Biochemist: The target is a HigA family addiction module antidote protein from Pseudomonadota.

Target sequence: MSIPVEDLPLIDFSDIIDPTADRTPLIHPGEILQEDFLKPLGISQYALAKAIGVSPRRINEIVKGQRGMTTDTALRLAAFFGTDPQSWLNLQNHYDMEQARDVMADILARIPHYERLAA

Starting minibinder: SEERAEMVMILANILLRFFKRLGVKNPESIIKAVEETEDDDEAWEILKELYEELSKKAGEDVSDLRGFLER

Structure prediction before any mutation:
Amino acid sequence: MSIPVEDLPLIDFSDIIDPTADRTPLIHPGEILQEDFLKPLGISQYALAKAIGVSPRRINEIVKGQRGMTTDTALRLAAFFGTDPQSWLNLQNHYDMEQARDVMADILARIPHYERLAA
Amino acid sequence: SEERAEMVMILANILLRFFKRLGVKNPESIIKAVEETEDDDEAWEILKELYEELSKKAGEDVSDLRGFLER
């Protein structure tokens, strides 16, 4: 089923979202780099590393999800692809936040909400 | 242009990954609508509208992809 272009702003996503569907794993920015930039553009990890002046190991580890996207790497990628570096950092922050919520749930539940102390 | 068309499709595929994480039914049909749009500027606007509507209606606090969309 395709959605007519002129109707896209009117879409009620509540009819499209299936709350019972299995969700994909957390999306690491390295998956996006490999699958949505490098592969479609025909750029190898080695060629990218050479172009932006980092080791091929750093690129490989990012793509495998073993290394996080730092500000340094985000700036280099943004310069190379002509995109805003904040987008790469937002992807990493989202990944880190979602992963931390699961791990820290019990710790966070025990943190009291701020309130003024009674005199 | 060819560079803009490539970026449109890259961004569409990124949205597809987020749609799948959120459990959107038939997410490929959304991407097909973008692919069938010949005007790159119109396709950009469709992607921006999809991102805004998804964020607003799904209640999902996702990373801000607007930097990819605002070139």
């Amino acid at each position: 089923m395709s959605i007519p272009v002129e109707d896209l702003p009117l879409i009620d996503f509540s009819d499209i979202i299936d709350p019972t569907a299995d969700r994909t794993p957390l999306i690491h920015p390295g998956e996006i780099l490999q699958e949505d930039f490098l592969k479609p553009l025909g750029i190898s990890q080695y060629a990218l590393a050479k172009a932006i002046g980092v080791s091929p190991r750093r690129i490989n580890e990012i793509v495998k999800g073993q290394r996080g996207m730092t500000t340094d790497t985000a700036l280099r990628l943004a310069a190379f692809f002509g995109t805003d570096p904040q987008s790469w950092l937002n992807l990493q922050n989202h990944y880190d936040m979602e992963q931390a919520r699961d791990v820290m749930a019990d710790i966070l539940a025990r943190i009291p909400h701020y309130e003024r102390l009674a005199a | 242009s060819e560079e803009r068309a490539e970026m449109v499709m890259i961004l569409a595929n990124i949205l597809l990954r987020f749609f799948k994480r959120l459990g959107v039914k038939n997410p490929e049909s959304i991407i097909k609508a973008v692919e069938e749009t010949e005007d790159d500027d119109e396709a950009w606007e469709i992607l921006k509208e999809l991102y805004e509507e998804l964020s607003k209606k799904a209640g999902e606090d996702v990373s801000d992809l607007r930097g990819f969309l605002e070139r």

Structural biologist: Every structure and effect here is predicted; none comes from a binding measurement.

Biochemist: Is G23R in the binder bad news for binding?

Structural biologist: No, good news: predicted binding rises, and this mutant becomes the current lead. The loop glycine only grazes the target. Arginine rests against target P19 and A21 and hydrogen bonds to the backbone of D18 and P19. That grip apparently outweighs the like charge of the target's own R23 nearby.

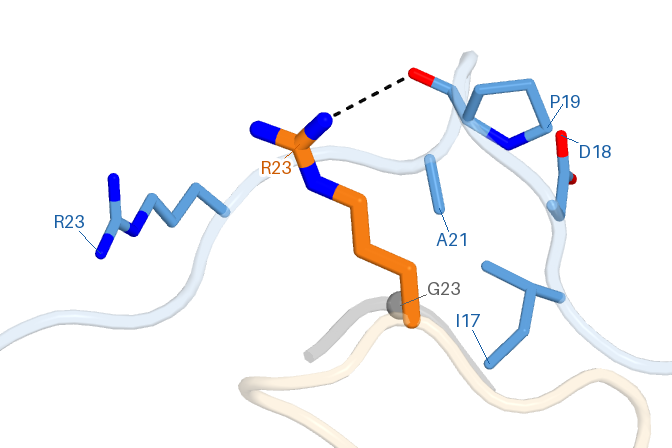
G23R beside target D18, P19, A21 and R23, with the old side chain gray, the new orange and target residues blue. Here and below, any dashes link polar atoms that lie close in one sampled model; some don't hold up in repeat predictions, and the text doesn't count them.

Biochemist: Does R17F+E49I give the target a stronger partner than the current lead?

Structural biologist: No, a far weaker one is predicted, with no reliable placement on the target. Binder R17, in helix 1, forms salt bridges with target E31 and D36, which phenylalanine cannot do. That is the likelier cause, since E49 in helix 3 has no stable contact, but the replacements aren't separated.

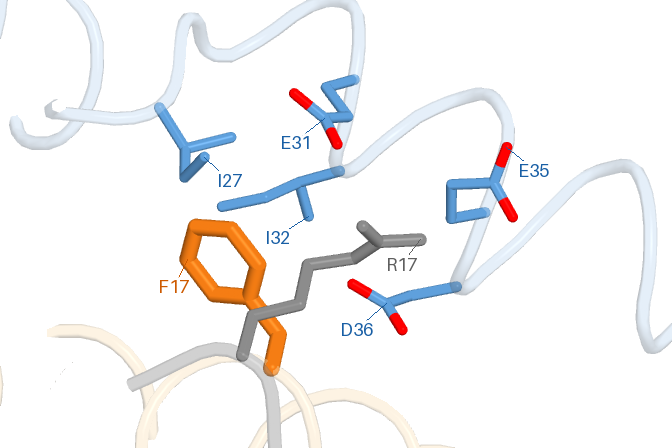
R17F with target I27, E31 and D36.

Biochemist: Would N13R be a stronger or weaker candidate?

Structural biologist: Neither; it models as equivalent and isn't kept. The helix 1 asparagine brushes target D36, and arginine merely brushes D36 and P40, forming no salt bridge.

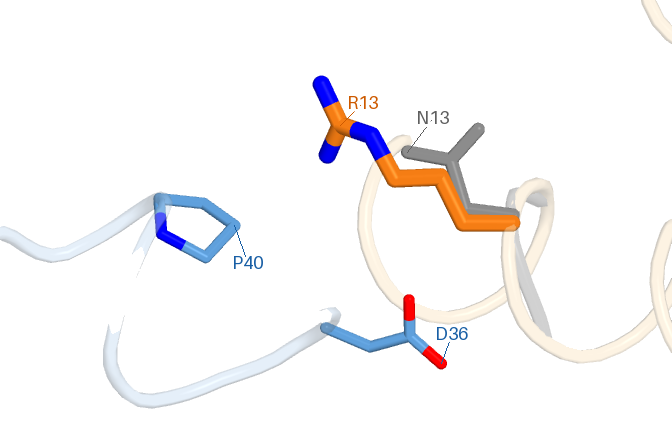
N13R with target D36 and P40.

Biochemist: How does K25F affect recognition of the target?

Structural biologist: Predicted recognition is essentially the same, so lysine stays. This loop residue loses its packing against target I17 and D18 but still touches I16. Its backbone hydrogen bond to I16 survives, and may matter more than the side chain.

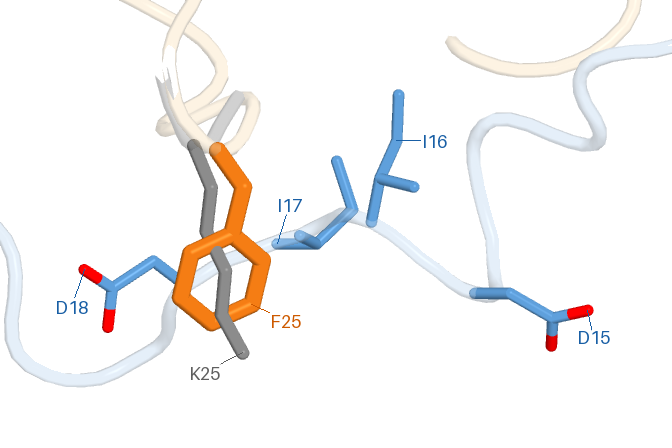
K25F with target I16, I17 and D18.

Biochemist: Does binding get worse or better with I10E?

Structural biologist: Much worse, most likely; no convincing complex is predicted. Binder I10, in helix 1, lies against target F37, L41 and D36. Glutamate would put a charge on a greasy patch beside another acid, probably a poor match on both grounds.

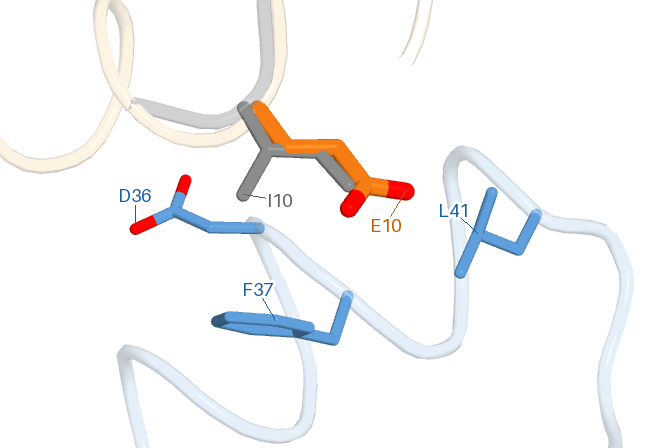
I10E laid onto the earlier design's pose, with target D36, F37 and L41.

Biochemist: Is F18M+E53D bad news for binding?

Structural biologist: Yes, predicted binding suffers. At position 18 in helix 1, phenylalanine touches target I27 and L91, while methionine keeps only I27. In helix 3, the shorter aspartate loses E53's contact with target F13. Either replacement could be responsible, and neither is kept.

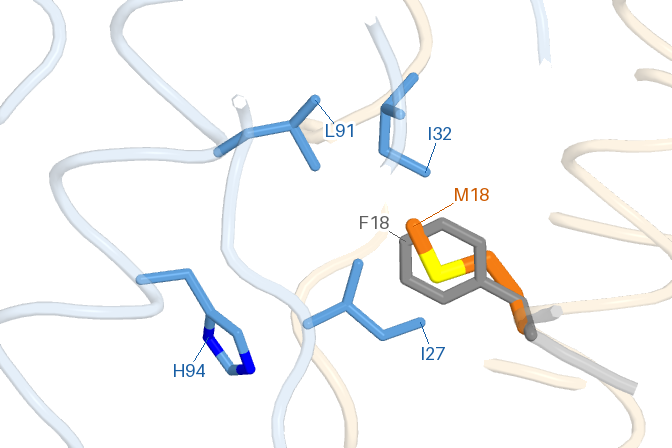
F18M with target I27 and L91.

Biochemist: Does F18L+K57R give the target a stronger partner?

Structural biologist: Yes, a far stronger one in the prediction, and it becomes the current lead. The contacts don't readily explain it. Leucine gives up the contacts with target I27 and L91, and arginine in helix 3 leans on target F13 as lysine did. Elsewhere, binder M9 gains target P40 and R17 gains I32, though other contacts go. Helix 1 may settle differently, but this mutant alone can't assign credit.

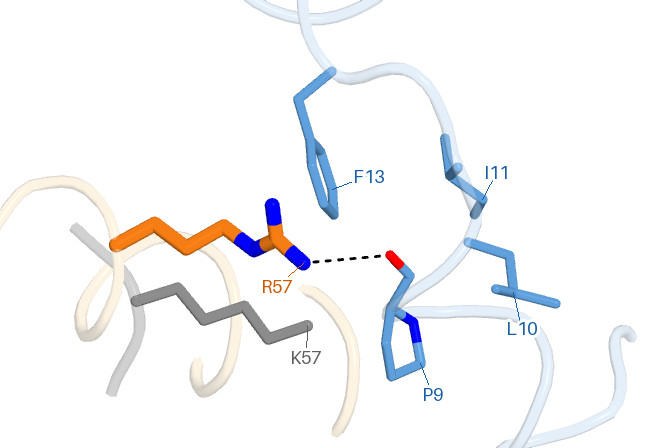
K57R with target I11 and F13.

Biochemist: Would D64H be a stronger or weaker candidate?

Structural biologist: Far weaker, it seems, as the model finds no trustworthy binding position. The aspartate, in the loop before helix 4, nestles against target L91 and H94. A bulkier ring without the negative charge may fit poorly there.

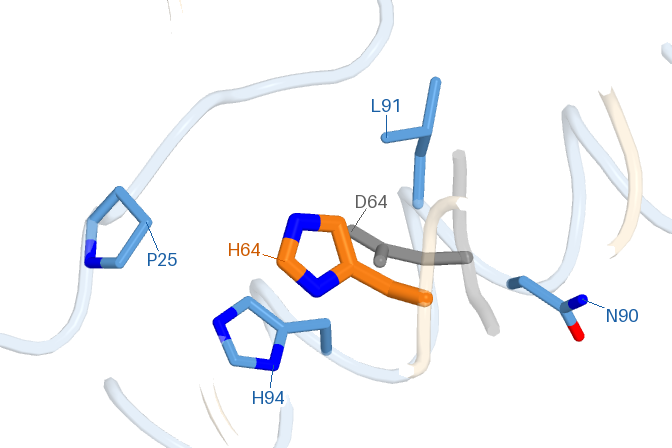
D64H with target N90, L91 and H94.

Biochemist: What does R21F+E42L do to recognition?

Structural biologist: Predicted recognition suffers badly, with no dependable arrangement of the complex. Binder R21 in helix 1 only skims target T24, I27 and H94, and E42 in helix 3 skims S2. Both replacements trade charge for a hydrophobic group, but such faint contacts don't explain the loss.

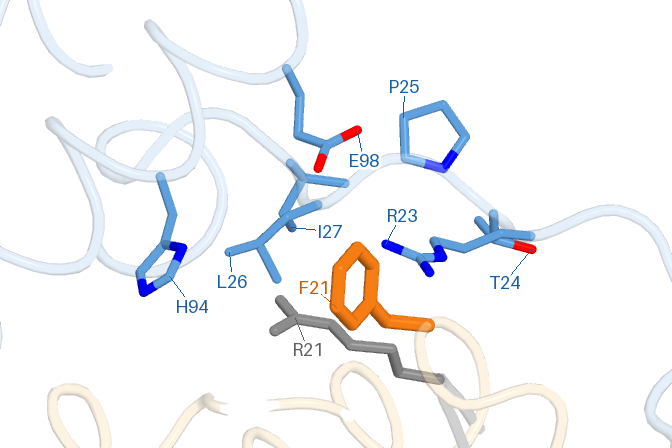
R21F with target T24, I27 and H94.

Biochemist: Does binding get worse or better with E6D+R71Q?

Structural biologist: Better, by the prediction, so both join the current lead. Position 6 in helix 1 touches target L41 with either acid. The terminal arginine has no lasting contact, whereas glutamine meets target T83 and D84 and hydrogen bonds to the D84 backbone. Binder F68 also gains T83. That suggests a better anchored tail, though E6D may contribute.

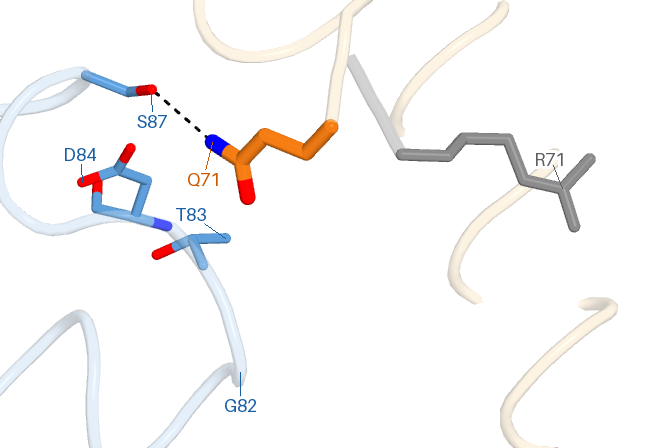
R71Q with target T83 and D84.

Biochemist: Is L18W bad news for binding?

Structural biologist: Yes, predicted binding suffers greatly. Leucine has no persistent target contact, and tryptophan hardly reaches target L91. The binder shifts, R17 loses its packing on target D36, and K25 loses its backbone bond to target I16. The large ring probably disturbs how the binder sits.

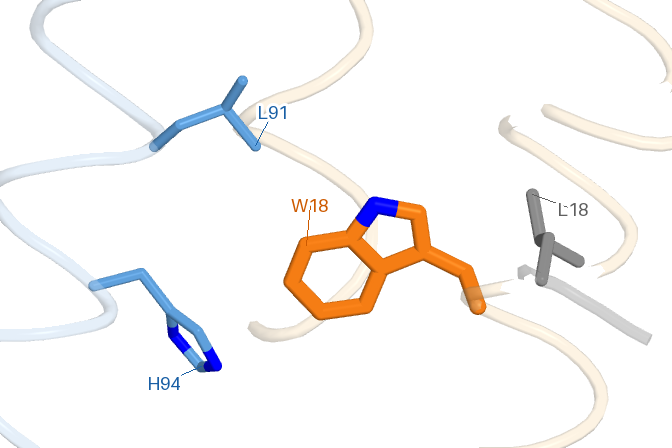
L18W with target L91 and H94.

Biochemist: Does R21Y give the target a stronger partner?

Structural biologist: No, a much weaker one is expected. Tyrosine replaces arginine's glancing contacts with packing and a hydrogen bond to target R23. Meanwhile, binder R23 loses its bond to the target A21 backbone, and binder L54 loses target I17. Together with the R21F mutant, this suggests aromatic rings are unwelcome here.

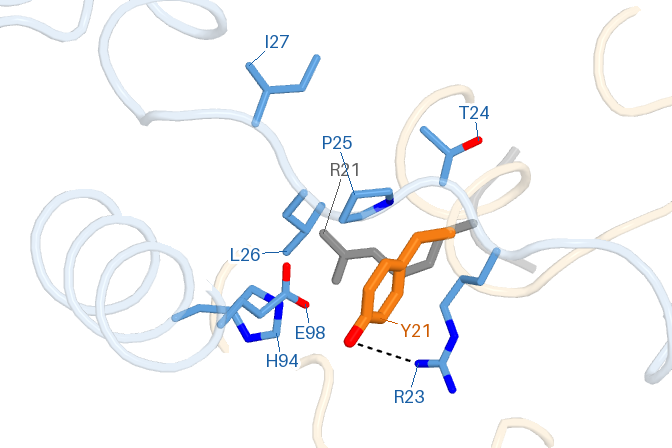
R21Y with target R23, T24 and I27.

Biochemist: Would A58S be a stronger or weaker candidate?

Structural biologist: Stronger, the model suggests, and it becomes the current lead. Neither residue at this helix 3 position makes a regular target contact, so the effect is presumably indirect. Binder L65 gains target I32, while F68 and Q71 lose T83, which offers no clear explanation.

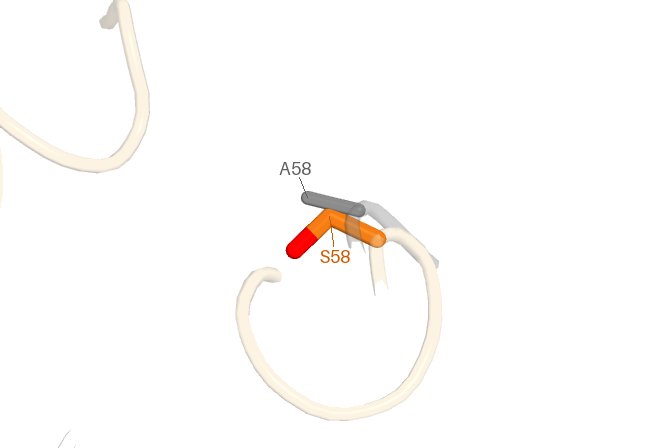
A58S, with no target residue close enough to draw.

Biochemist: How does N13R+D64H affect recognition?

Structural biologist: It suffers heavily in the prediction. Arginine now packs against target D36 and P40 and bonds to the E35 backbone. Histidine touches target N90 and H94 but loses L91, and binder D61 loses its hydrogen bond to H94. Given the earlier single replacements, D64H is the likelier cause.

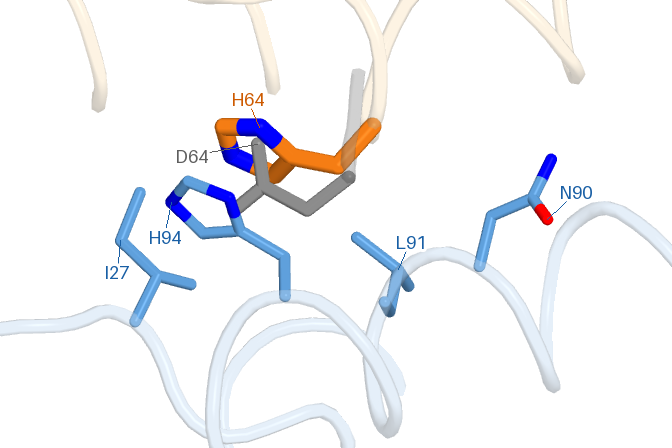
D64H with target N90, L91 and H94.

Biochemist: Does binding get worse or better with D6E+L54Q?

Structural biologist: Far worse, most likely. Position 6 keeps target L41 either way. Binder L54 in helix 3 covers target F13, I16 and I17, while glutamine scarcely reaches F13. Losing that hydrophobic cover is the plausible cause, although D6E isn't tested alone.

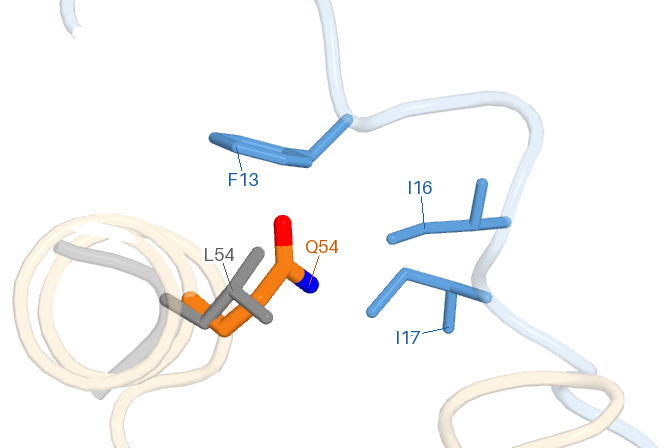
L54Q with target F13, I16 and I17.

Biochemist: Is L22I+E60K bad news for binding?

Structural biologist: Yes, predicted binding drops sharply. Position 22, ending helix 1, grazes target I17 either way. Loop residue E60 lightly touches target R23, and lysine loses that contact. Binder D61 also lets go of target H94, and L54 of I17. Charge reversal near an arginine could hurt, as could a beta-branched residue in a helix; the pair doesn't distinguish them.

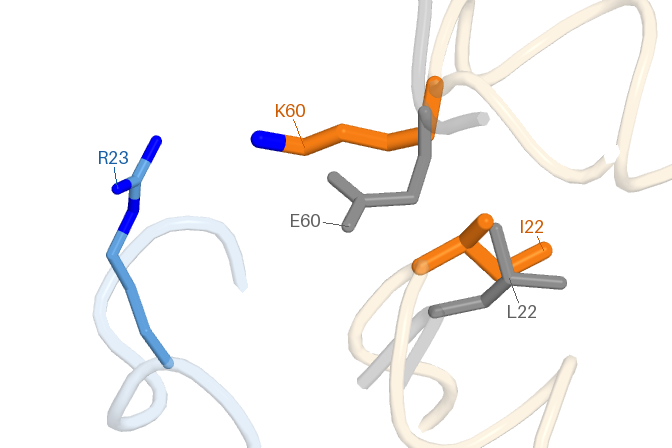
L22I+E60K with target R23.

Biochemist: Does R57K give the target a stronger partner?

Structural biologist: No, an equivalent one is predicted, so arginine stays. Both long side chains rest on target F13. Since this reversal makes little difference, F18L probably supplied the gain in F18L+K57R.

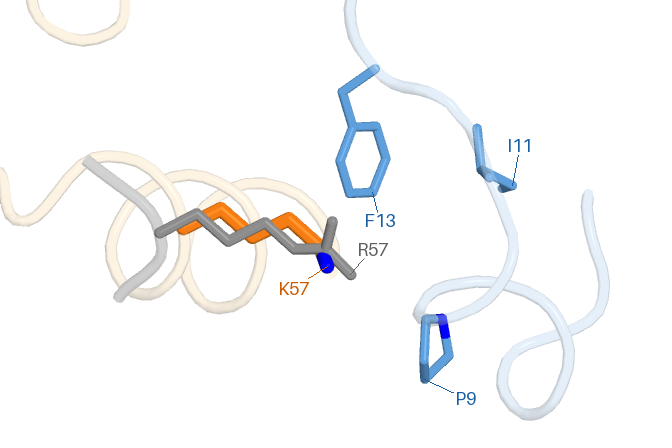
R57K with target I11 and F13.

Biochemist: Would L18W+I46V be a stronger or weaker candidate?

Structural biologist: Much weaker, in the model. Tryptophan now reaches target I27, but the binder shifts again and R17 loses its packing on target I32 and D36. In helix 3, valine gives up isoleucine's contact with target V5 and only brushes I3. L18W was very damaging alone, so valine's share is uncertain.

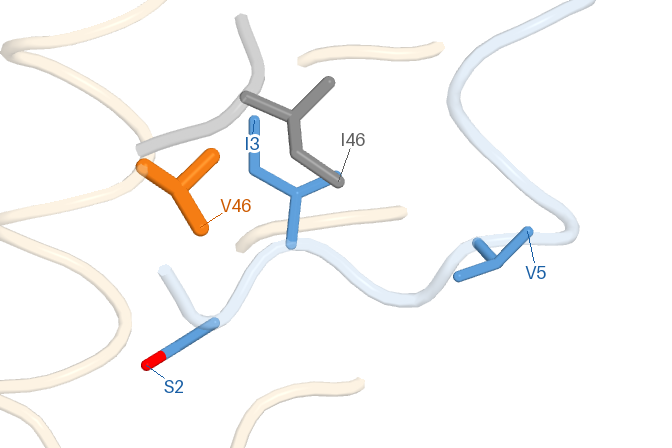
I46V with target I3 and V5.

Biochemist: Which design comes out best overall?

Structural biologist: The one carrying E6D+F18L+G23R+K57R+A58S+R71Q. It is predicted to bind far better than the start, with a confidently modelled interface.

Its sequence is: SEERADMVMILANILLRLFKRLRVKNPESIIKAVEETEDDDEAWEILKELYEELSKRSGEDVSDLRGFLEQ

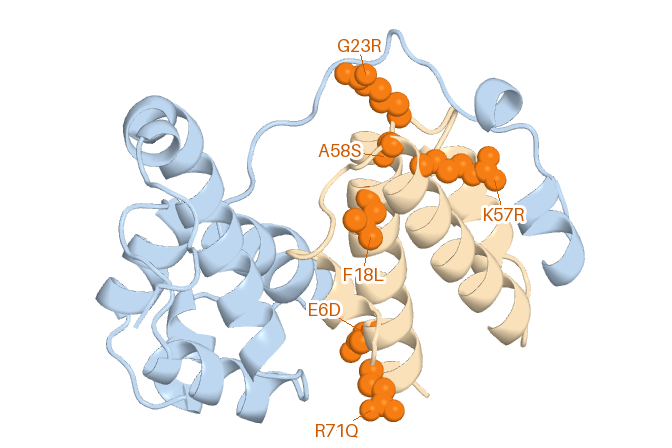
The final complex, with the target pale blue, the binder pale orange and side chains that differ from the start as orange spheres.

Biochemist: What does this target want from a binder?

Structural biologist: The predictions favor hydrophobic cover on two patches. Binder I10 and F68 cover the region around target F37, with I10 reaching L41 and F68 reaching W88 and L91. Binder L50 and L54 cover target F13 and I16, flanked by the long side chains of E53 and R57. F68 and L50 are never varied, so their roles rest on contacts alone.

Among polar contacts, the predictions favor binder R17 pairing with target E31 and D36, arginine at 23 alongside target D18 and A21, and aspartates at 61 and 64 against target H94. Position 25 bonds through its backbone and tolerates phenylalanine, and 57 accepts lysine or arginine. Leucine appears to suit 18 and serine 58 without directly engaging the target, and glutamine may help at 71.

They argue against glutamate at 10, tryptophan at 18, aromatics at 21 and histidine at 64, and probably against removing the charge at 17 or making 54 polar. A new contact isn't enough if the binder's existing hold loosens elsewhere.